Student: What is the target, and where does the binder sit on it? Here are the sequences.

Target: MEVAATPRQRQRGLMHRELLGKDEGMLMIFPEPQEVSLWMLNTRLPLDVGFFDRHGVLQSVMSMQPDGGEQLYHSPPGTLYALEMNRGWFDHYALLPGSRLKLPYAMTGE

Starting binder: MLEIEREDNFIIVRSENKEEVVKITAKLVKKYKKILKEKGLEEEIAKYAQTDVIEKNKEGKYEVWMFIYFKDVLEELLK

Folding the sequences together gives this model.
């Protein structure tokens, strides 16, 4: 699991990956709760993203298509964390809205 | 006011107006894809699992950091 707490880290993402391991992914941490928008500009991997509020509570899961940036994916307002994983990861672990993200240590975004 | 900056392999589009960031970034993406096709580099870009994020920074401005892997593509895109 990679953590991306700066704009540069969030944009570097899961670089140099043609395949993602079963539990590999990226946790983005934003500096404040907000609505974010994602594009699948530079990936051919189908990814799912979970958006979490300031309390670490999952608000929505979206499936993103590797469409080369044609479509924007909008988080709910109040999003503080975004977790990008392989397509189907949230379903596999039965993670639904209301599930809580547990952080191993205190982390803040920049 | 619209700002377009370069930092390493990133093009950063920033504005107080979110719609301006969306519009300009969409134009850059379209141009970027065209340059990749012309250079035969479309398959090389497929080696990256990266999403671009439109977010509000600490100063309240909207921004996108676009990663452009190939420096010559980045240079052409900014012309």
């Amino acid at each position: 699991m990679e953590v991306a707490a700066t704009p540069r880290q969030r944009q570097r993402g899961l670089m140099h990956r043609e395949l993602l391991g079963k539990d590999e992914g990226m946790l983005m941490i934003f500096p404040e709760p907000q609505e974010v928008s994602l594009w699948m500009l530079n990936t051919r991997l189908p990814l799912d993203v979970g958006f979490f509020d300031r309390h670490g509570v999952l608000q929505s899961v979206m499936s993103m298509q590797p469409d080369g940036g044609e479509q924007l994916y909008h988080s709910p307002p109040g999003t503080l964390y975004a977790l990008e994983m392989n397509r189907g990861w949230f379903d596999h672990y039965a993670l639904l809205p209301g599930s809580r993200l547990k952080l191993p240590y205190a982390m803040t975004g920049e | 006011m619209l700002e377009i900056e370069r930092e390493d392999n990133f093009i950063i589009v920033r504005s107080e107006n979110k719609e301006e960031v969306v519009k300009i970034t969409a134009k850059l993406v379209k141009k970027y894809k065209k340059i990749l096709k012309e250079k035969g580099l479309e398959e090389e870009i497929a080696k990256y699992a990266q999403t671009d994020v439109i977010e509000k920074n600490k100063e309240g401005k909207y921004e996108v950091w676009m990663f452009i892997y190939f420096k010559d593509v980045l240079e052409e895109l900014l012309k």

Tutor: The target is a DUF192 domain-containing protein from Gammaproteobacteria. Its site centers on a strand carrying Ser37 and Trp39, which pairs with the third strand of this 79-residue minibinder. The binder's first helix covers target Trp39 and Leu41, and a binder loop lies against target Leu14 and Met15. All structures here, and all verdicts on whether a mutation strengthens, weakens or maintains binding, are computed rather than measured.

Student: With the starting design as the reference, what does M66W do?

Tutor: Predicted affinity holds steady. Binder Met66, on the fourth strand, has no consistent partner, and the larger tryptophan only grazes target Leu41 and Asn42. A mutation is carried forward only when its design beats the reference, so this one is dropped.

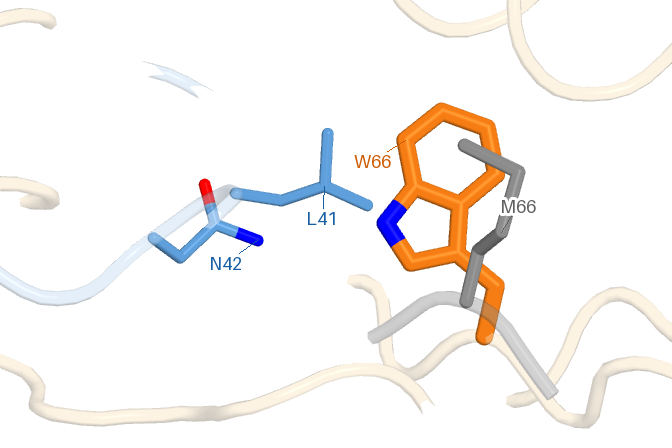
M66W beside target Leu41 and Asn42, with the old side chain gray, the new one orange and target residues blue. In every panel, a dashed line is a polar contact in that particular model; the text goes by what most predictions agree on, which may be fewer bonds.

Student: What about A46Q with Y48Q?

Tutor: The pair scores level with the reference. In the binder's loop, Gln46 keeps alanine's contact with target Arg44 and adds a backbone hydrogen bond. Gln48 still touches target Met15, but loses tyrosine's contact with His16 and backbone bond to Thr43. The gains and losses may cancel.

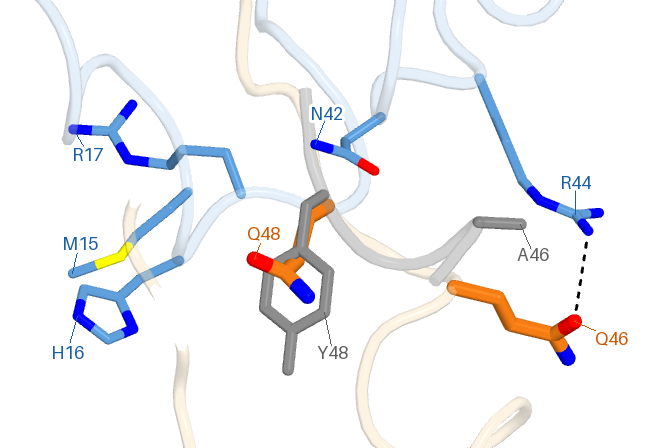
A46Q and Y48Q near target Met15, His16 and Arg44.

Student: And A46H with F67I?

Tutor: The calculation has no preference. Binder His46 adds a hydrogen bond to target Arg44. On the fourth strand, Phe67 rests against target Met15, which the smaller isoleucine hardly reaches, though binder Tyr69 now meets that methionine and may compensate.

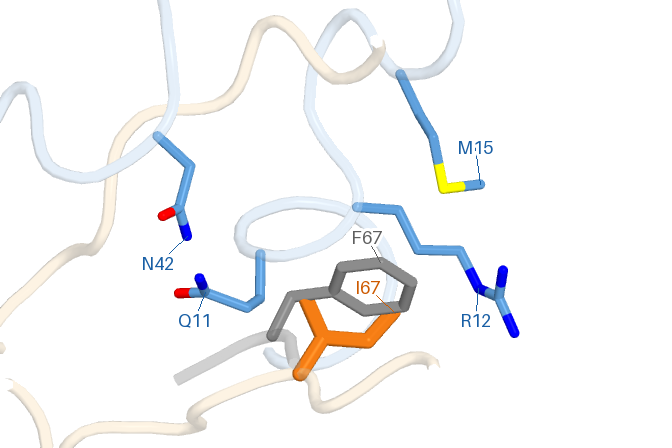
F67I with target Gln11, Arg12 and Met15.

Student: How do K18P and Y48W fare?

Tutor: This design is predicted to bind worse. It has no reliable placement on the target, so contacts cannot explain why. Proline might disturb the first helix, where Lys18 only brushes the target, or tryptophan might fit poorly in tyrosine's place beside target Met15 and His16.

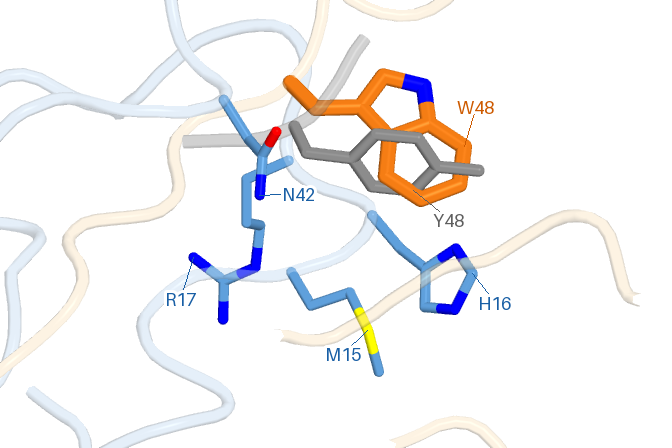
Y48W with target Met15, His16 and Arg17.

Student: What happens with V53I and I54V?

Tutor: The modelled interface is about as good as before. On the binder's third strand, Ile53 keeps target Met28 and Leu38 while exchanging Phe30 for Arg10. Val54 loses packing against target Ser37 but retains the backbone bond. Both remain hydrophobic and beta-branched, which generally suits a strand.

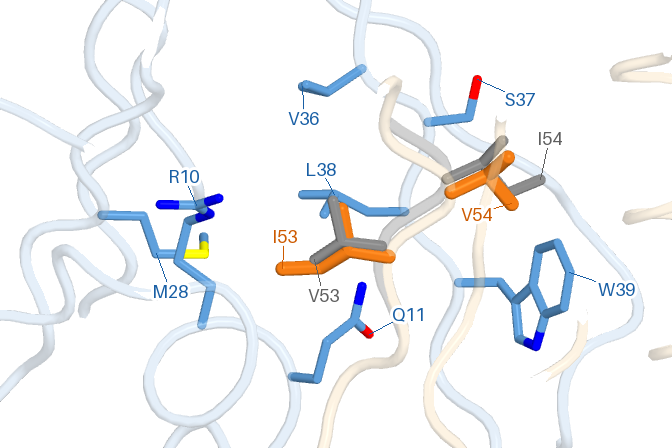
V53I and I54V among target Arg10, Met28, Ser37, Leu38 and Trp39.

Student: What is the effect of F10H with Y48F?

Tutor: Predicted affinity is essentially unchanged. On the binder's second strand, His10 stays against target Arg8 and adds a hydrogen bond to it, but gives up phenylalanine's packing with Gln11 and Arg12. In the loop, Phe48 loses the backbone bond to target Thr43 yet still touches Met15 and His16, so that packing seems not to need tyrosine's hydroxyl.

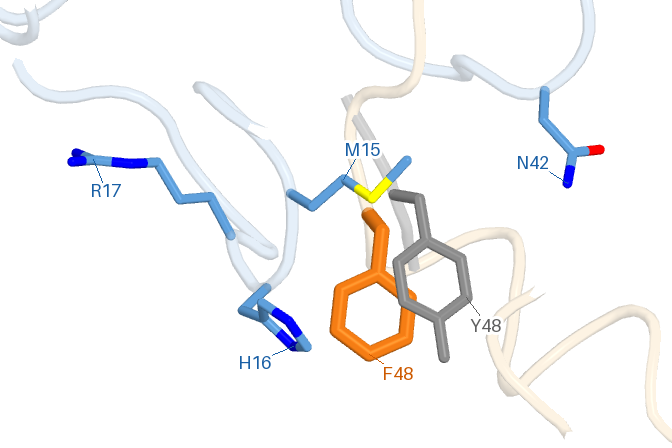
Y48F beside target Met15, His16, Arg17 and Asn42.

Student: And I54L alone?

Tutor: It ties with the reference. Like isoleucine, leucine touches target Trp39 and keeps the backbone bond to Ser37, although it no longer packs against that serine. Strand pairing uses main-chain atoms, which may explain why similar side chains serve equally here.

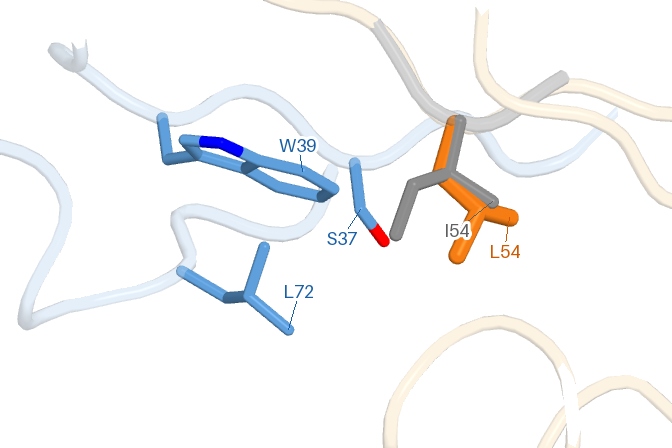
I54L beside target Ser37, Trp39 and Leu72.

Student: What comes of K47Y with T51E?

Tutor: Predicted affinity falls sharply, and no dependable bound arrangement emerges. In the reference, the binder's loop residue Lys47 lies against target Glu18, and Thr51, on the third strand, hydrogen-bonds to target Glu84. A glutamate there would plausibly repel Glu84, but this round cannot separate that from the loss of lysine.

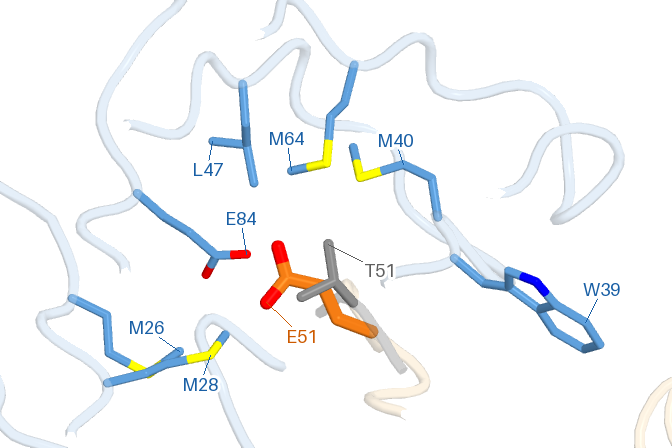
T51E with target Met28, Met40 and Glu84.

Student: What does A49G do?

Tutor: It is predicted to bind about equally well. Glycine keeps the loop's backbone bond to target Leu14 but gives up alanine's packing against Leu14 and Leu45, suggesting that the methyl group contributes little.

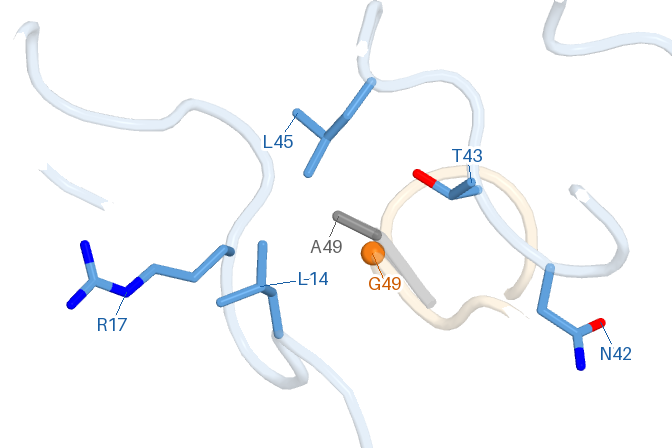
A49G near target Leu14 and Leu45.

Student: How about Q50N with I54V?

Tutor: They score alongside the reference. Binder Gln50 lies against target Gln11 and Asn42 and shares a backbone bond with the latter, whereas the shorter asparagine only skims them. Val54 preserves the pairing with target Ser37. The glutamine's contacts appear dispensable in this design.

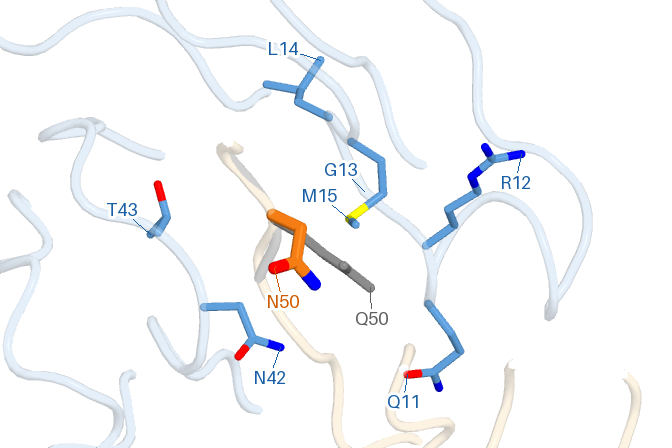
Q50N with target Gln11, Leu14 and Asn42.

Student: And Q50S with F67V?

Tutor: Predicted affinity again stays put. Serine also lets go of the glutamine's contacts, while binder Val67 trades phenylalanine's packing against target Met15 for a backbone hydrogen bond to Asn42.

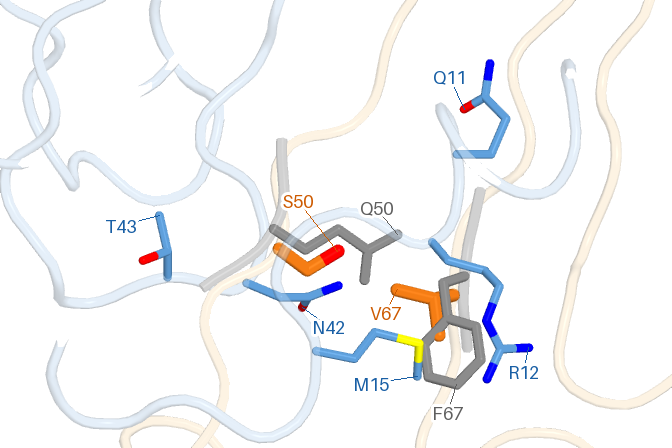
Q50S and F67V near target Gln11, Met15 and Asn42.

Student: What do A49I and D52L do?

Tutor: The modelled interface improves, and this becomes the reference. Binder Ile49 keeps alanine's partners, target Leu14 and Leu45, extends to Arg17 and Glu18, and now makes its backbone bonds with Met15 and Arg17. On the third strand, Leu52 retains aspartate's backbone bond to target Trp39 and contact with Leu41, and also packs against the tryptophan. Larger nonpolar surfaces probably suit both patches, though neither mutation is isolated.

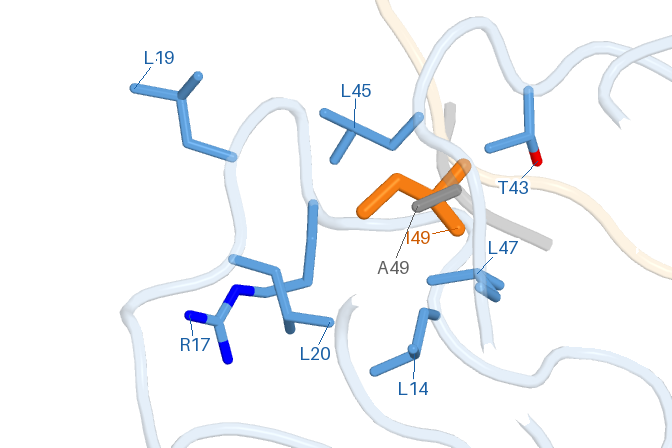
A49I among target Leu14, Arg17, Leu19 and Leu45.

Student: What about T25Q on that background?

Tutor: It is favored by the calculation and carried forward. Threonine and glutamine, on the first helix, both lie against target Trp39, so the local contacts do not explain the gain. Elsewhere, binder Tyr69 gains a hydrogen bond to the backbone of target Met15, while binder Phe10 and Tyr32 lose contacts.

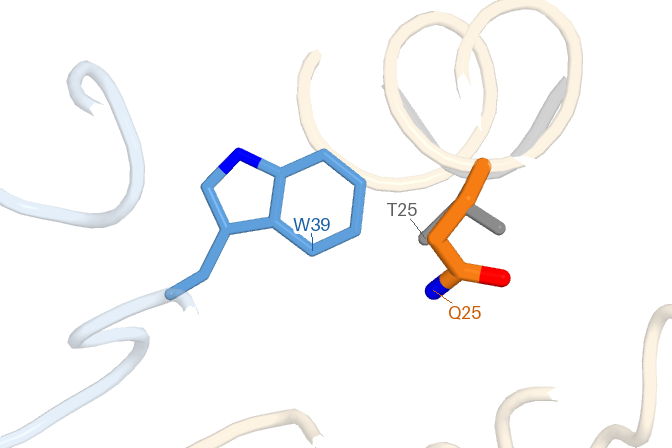
T25Q beside target Trp39.

Student: And its neighbor, I24Q?

Tutor: That scores below the reference. Neither side chain consistently touches the target, although contacts shift elsewhere. Isoleucine may help hold the first helix within the binder's own fold, but that is an inference.

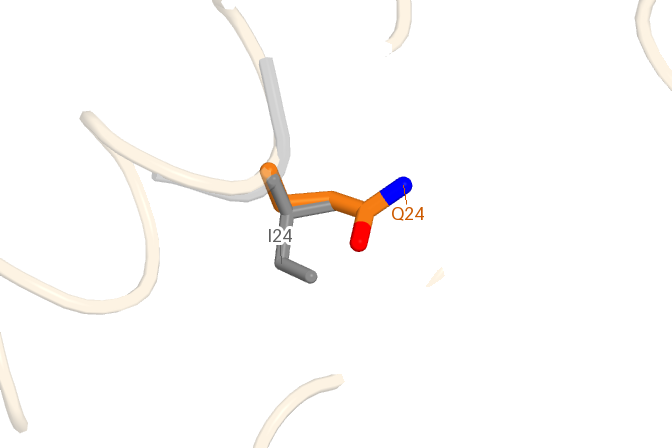
I24Q, with no target residue close enough to draw.

Student: How do Y48K and E55V fare?

Tutor: Predicted affinity rises, and both join the reference. Binder Tyr48 by now only brushes the target, whereas Lys48 makes a backbone bond with target Thr43. On the third strand, Val55 gives up glutamate's salt bridge to target Arg10 and hydrogen bond to Gln11, but keeps Phe30 and packs against Arg10 and Pro31. Nonpolar packing may outweigh the lost charge pair, or the loop may supply the gain.

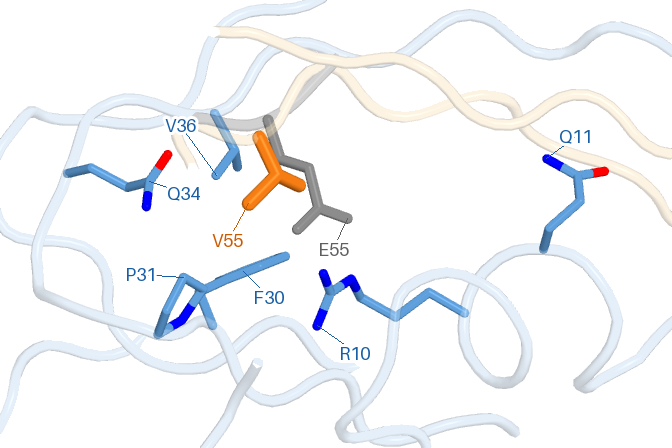
E55V with target Arg10, Phe30 and Pro31.

Student: What does K79Q do?

Tutor: The calculation neither favors nor disfavors it. This is the binder's C-terminal residue, and it has no lasting target contact as lysine or glutamine.

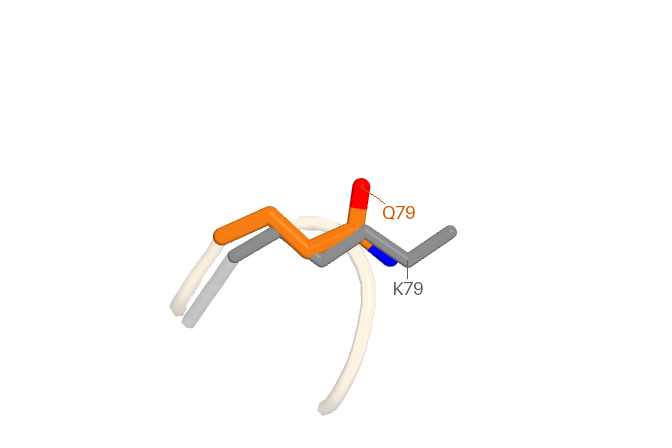
K79Q, with no target residue near enough to show.

Student: And A26S?

Tutor: The design scores about the same. Alanine, on the first helix, has no regular target partner, and serine's added hydroxyl brings only a glancing contact with target Trp39.

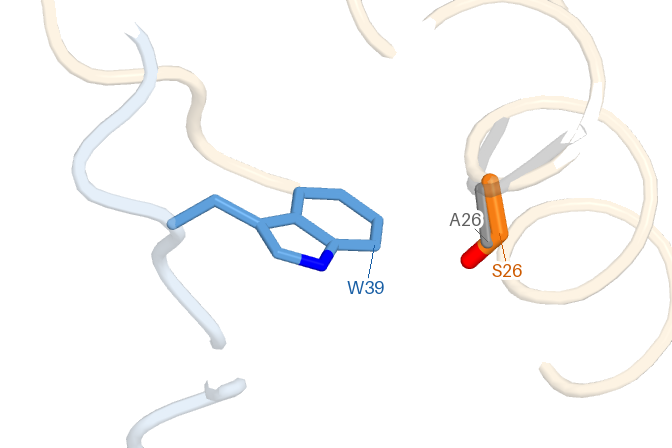
A26S near target Trp39.

Student: What happens with F10I and Y32R?

Tutor: The pair is predicted to bind better and is kept. On the second strand, binder Phe10 touches target Arg8, Gln11 and Arg12, while isoleucine keeps only Gln11. On the first helix, Arg32 rests against target Leu41 as tyrosine does. Those contacts offer no clear reason, but binder Lys18, Val29 and Lys33 make new contacts with the target backbone, so the helix may sit better.

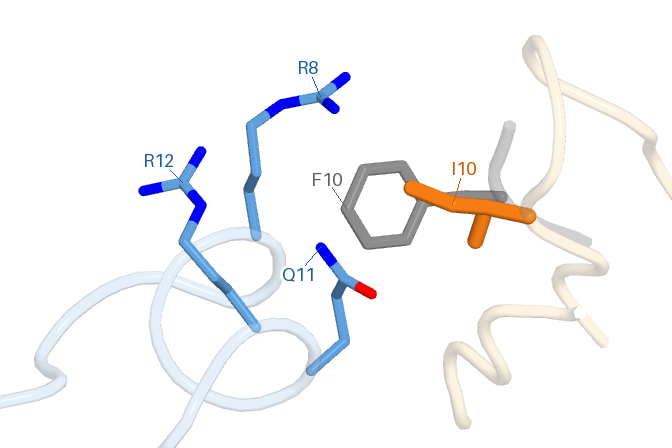
F10I beside target Arg8, Gln11 and Arg12.

Student: What about I10F with V55T?

Tutor: The modelled interface deteriorates greatly, so the reference stands. Binder Phe10 regains target Arg8 and Arg12, while Thr55 keeps Phe30 but loses valine's packing against Arg10 and Pro31. Nearby, binder Val53 loses target Arg10 and Val36. Looser packing along the third strand could be responsible, though the returning phenylalanine may share the blame.

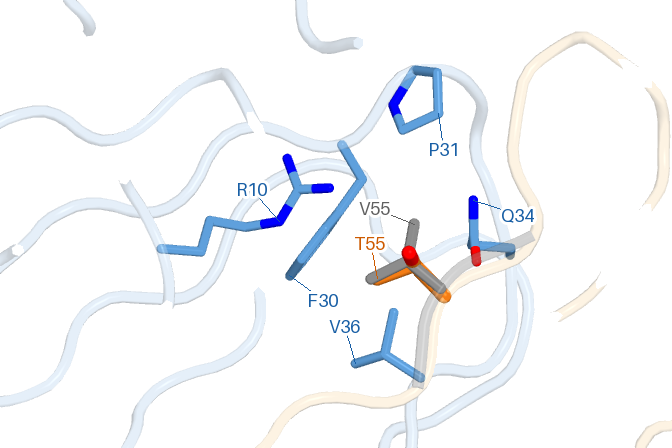
V55T with target Arg10, Phe30, Pro31 and Val36.

Student: Which design comes out best overall?

Tutor: The one carrying F10I, T25Q, Y32R, Y48K, A49I, D52L and E55V. It scores far above the start, and its interface is confidently predicted.

Final binder: MLEIEREDNIIIVRSENKEEVVKIQAKLVKKRKKILKEKGLEEEIAKKIQTLVIVKNKEGKYEVWMFIYFKDVLEELLK

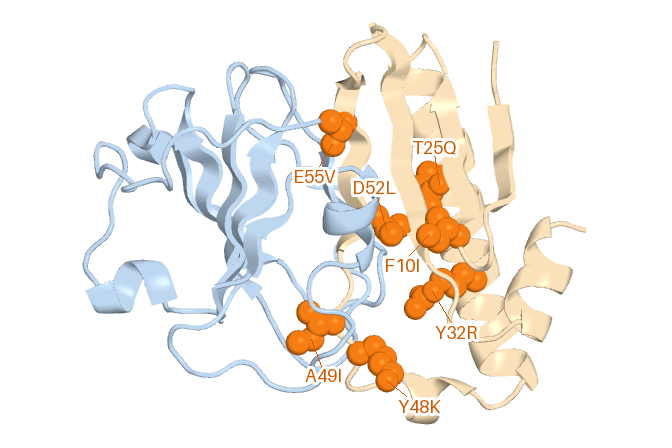
The whole final complex, with the target pale blue, the binder pale orange and side chains that differ from the start as orange spheres.

Student: So what does this target want from a binder?

Tutor: The predictions favor a strand that pairs with target Ser37 and Trp39 and carries aliphatic side chains. Binder Leu52 and Ile54 cover target Trp39, Val53 meets Met28, Phe30 and Leu38, and Val55 meets Arg10, Phe30 and Pro31. Just before them, the small, polar Thr51 hydrogen-bonds to target Glu84.

In the binder's loop, they favor a branched hydrophobic residue at 49 against target Leu14 and Leu45, with Lys48 forming a salt bridge to target Glu18 in the final model. On the first helix, they favor Gln25 over target Trp39, with Arg32 along Leu41, and on the second strand Ile10 against target Gln11. Of the retained mutations, only T25Q is judged alone.

The calculation disfavors replacing binder Ile24 with glutamine, even though it makes no steady target contact. With less certainty, since each comes paired with another mutation, it argues against an acid at 51, proline at 18, tryptophan at 48, tyrosine at 47, and threonine at 55 alongside phenylalanine at 10.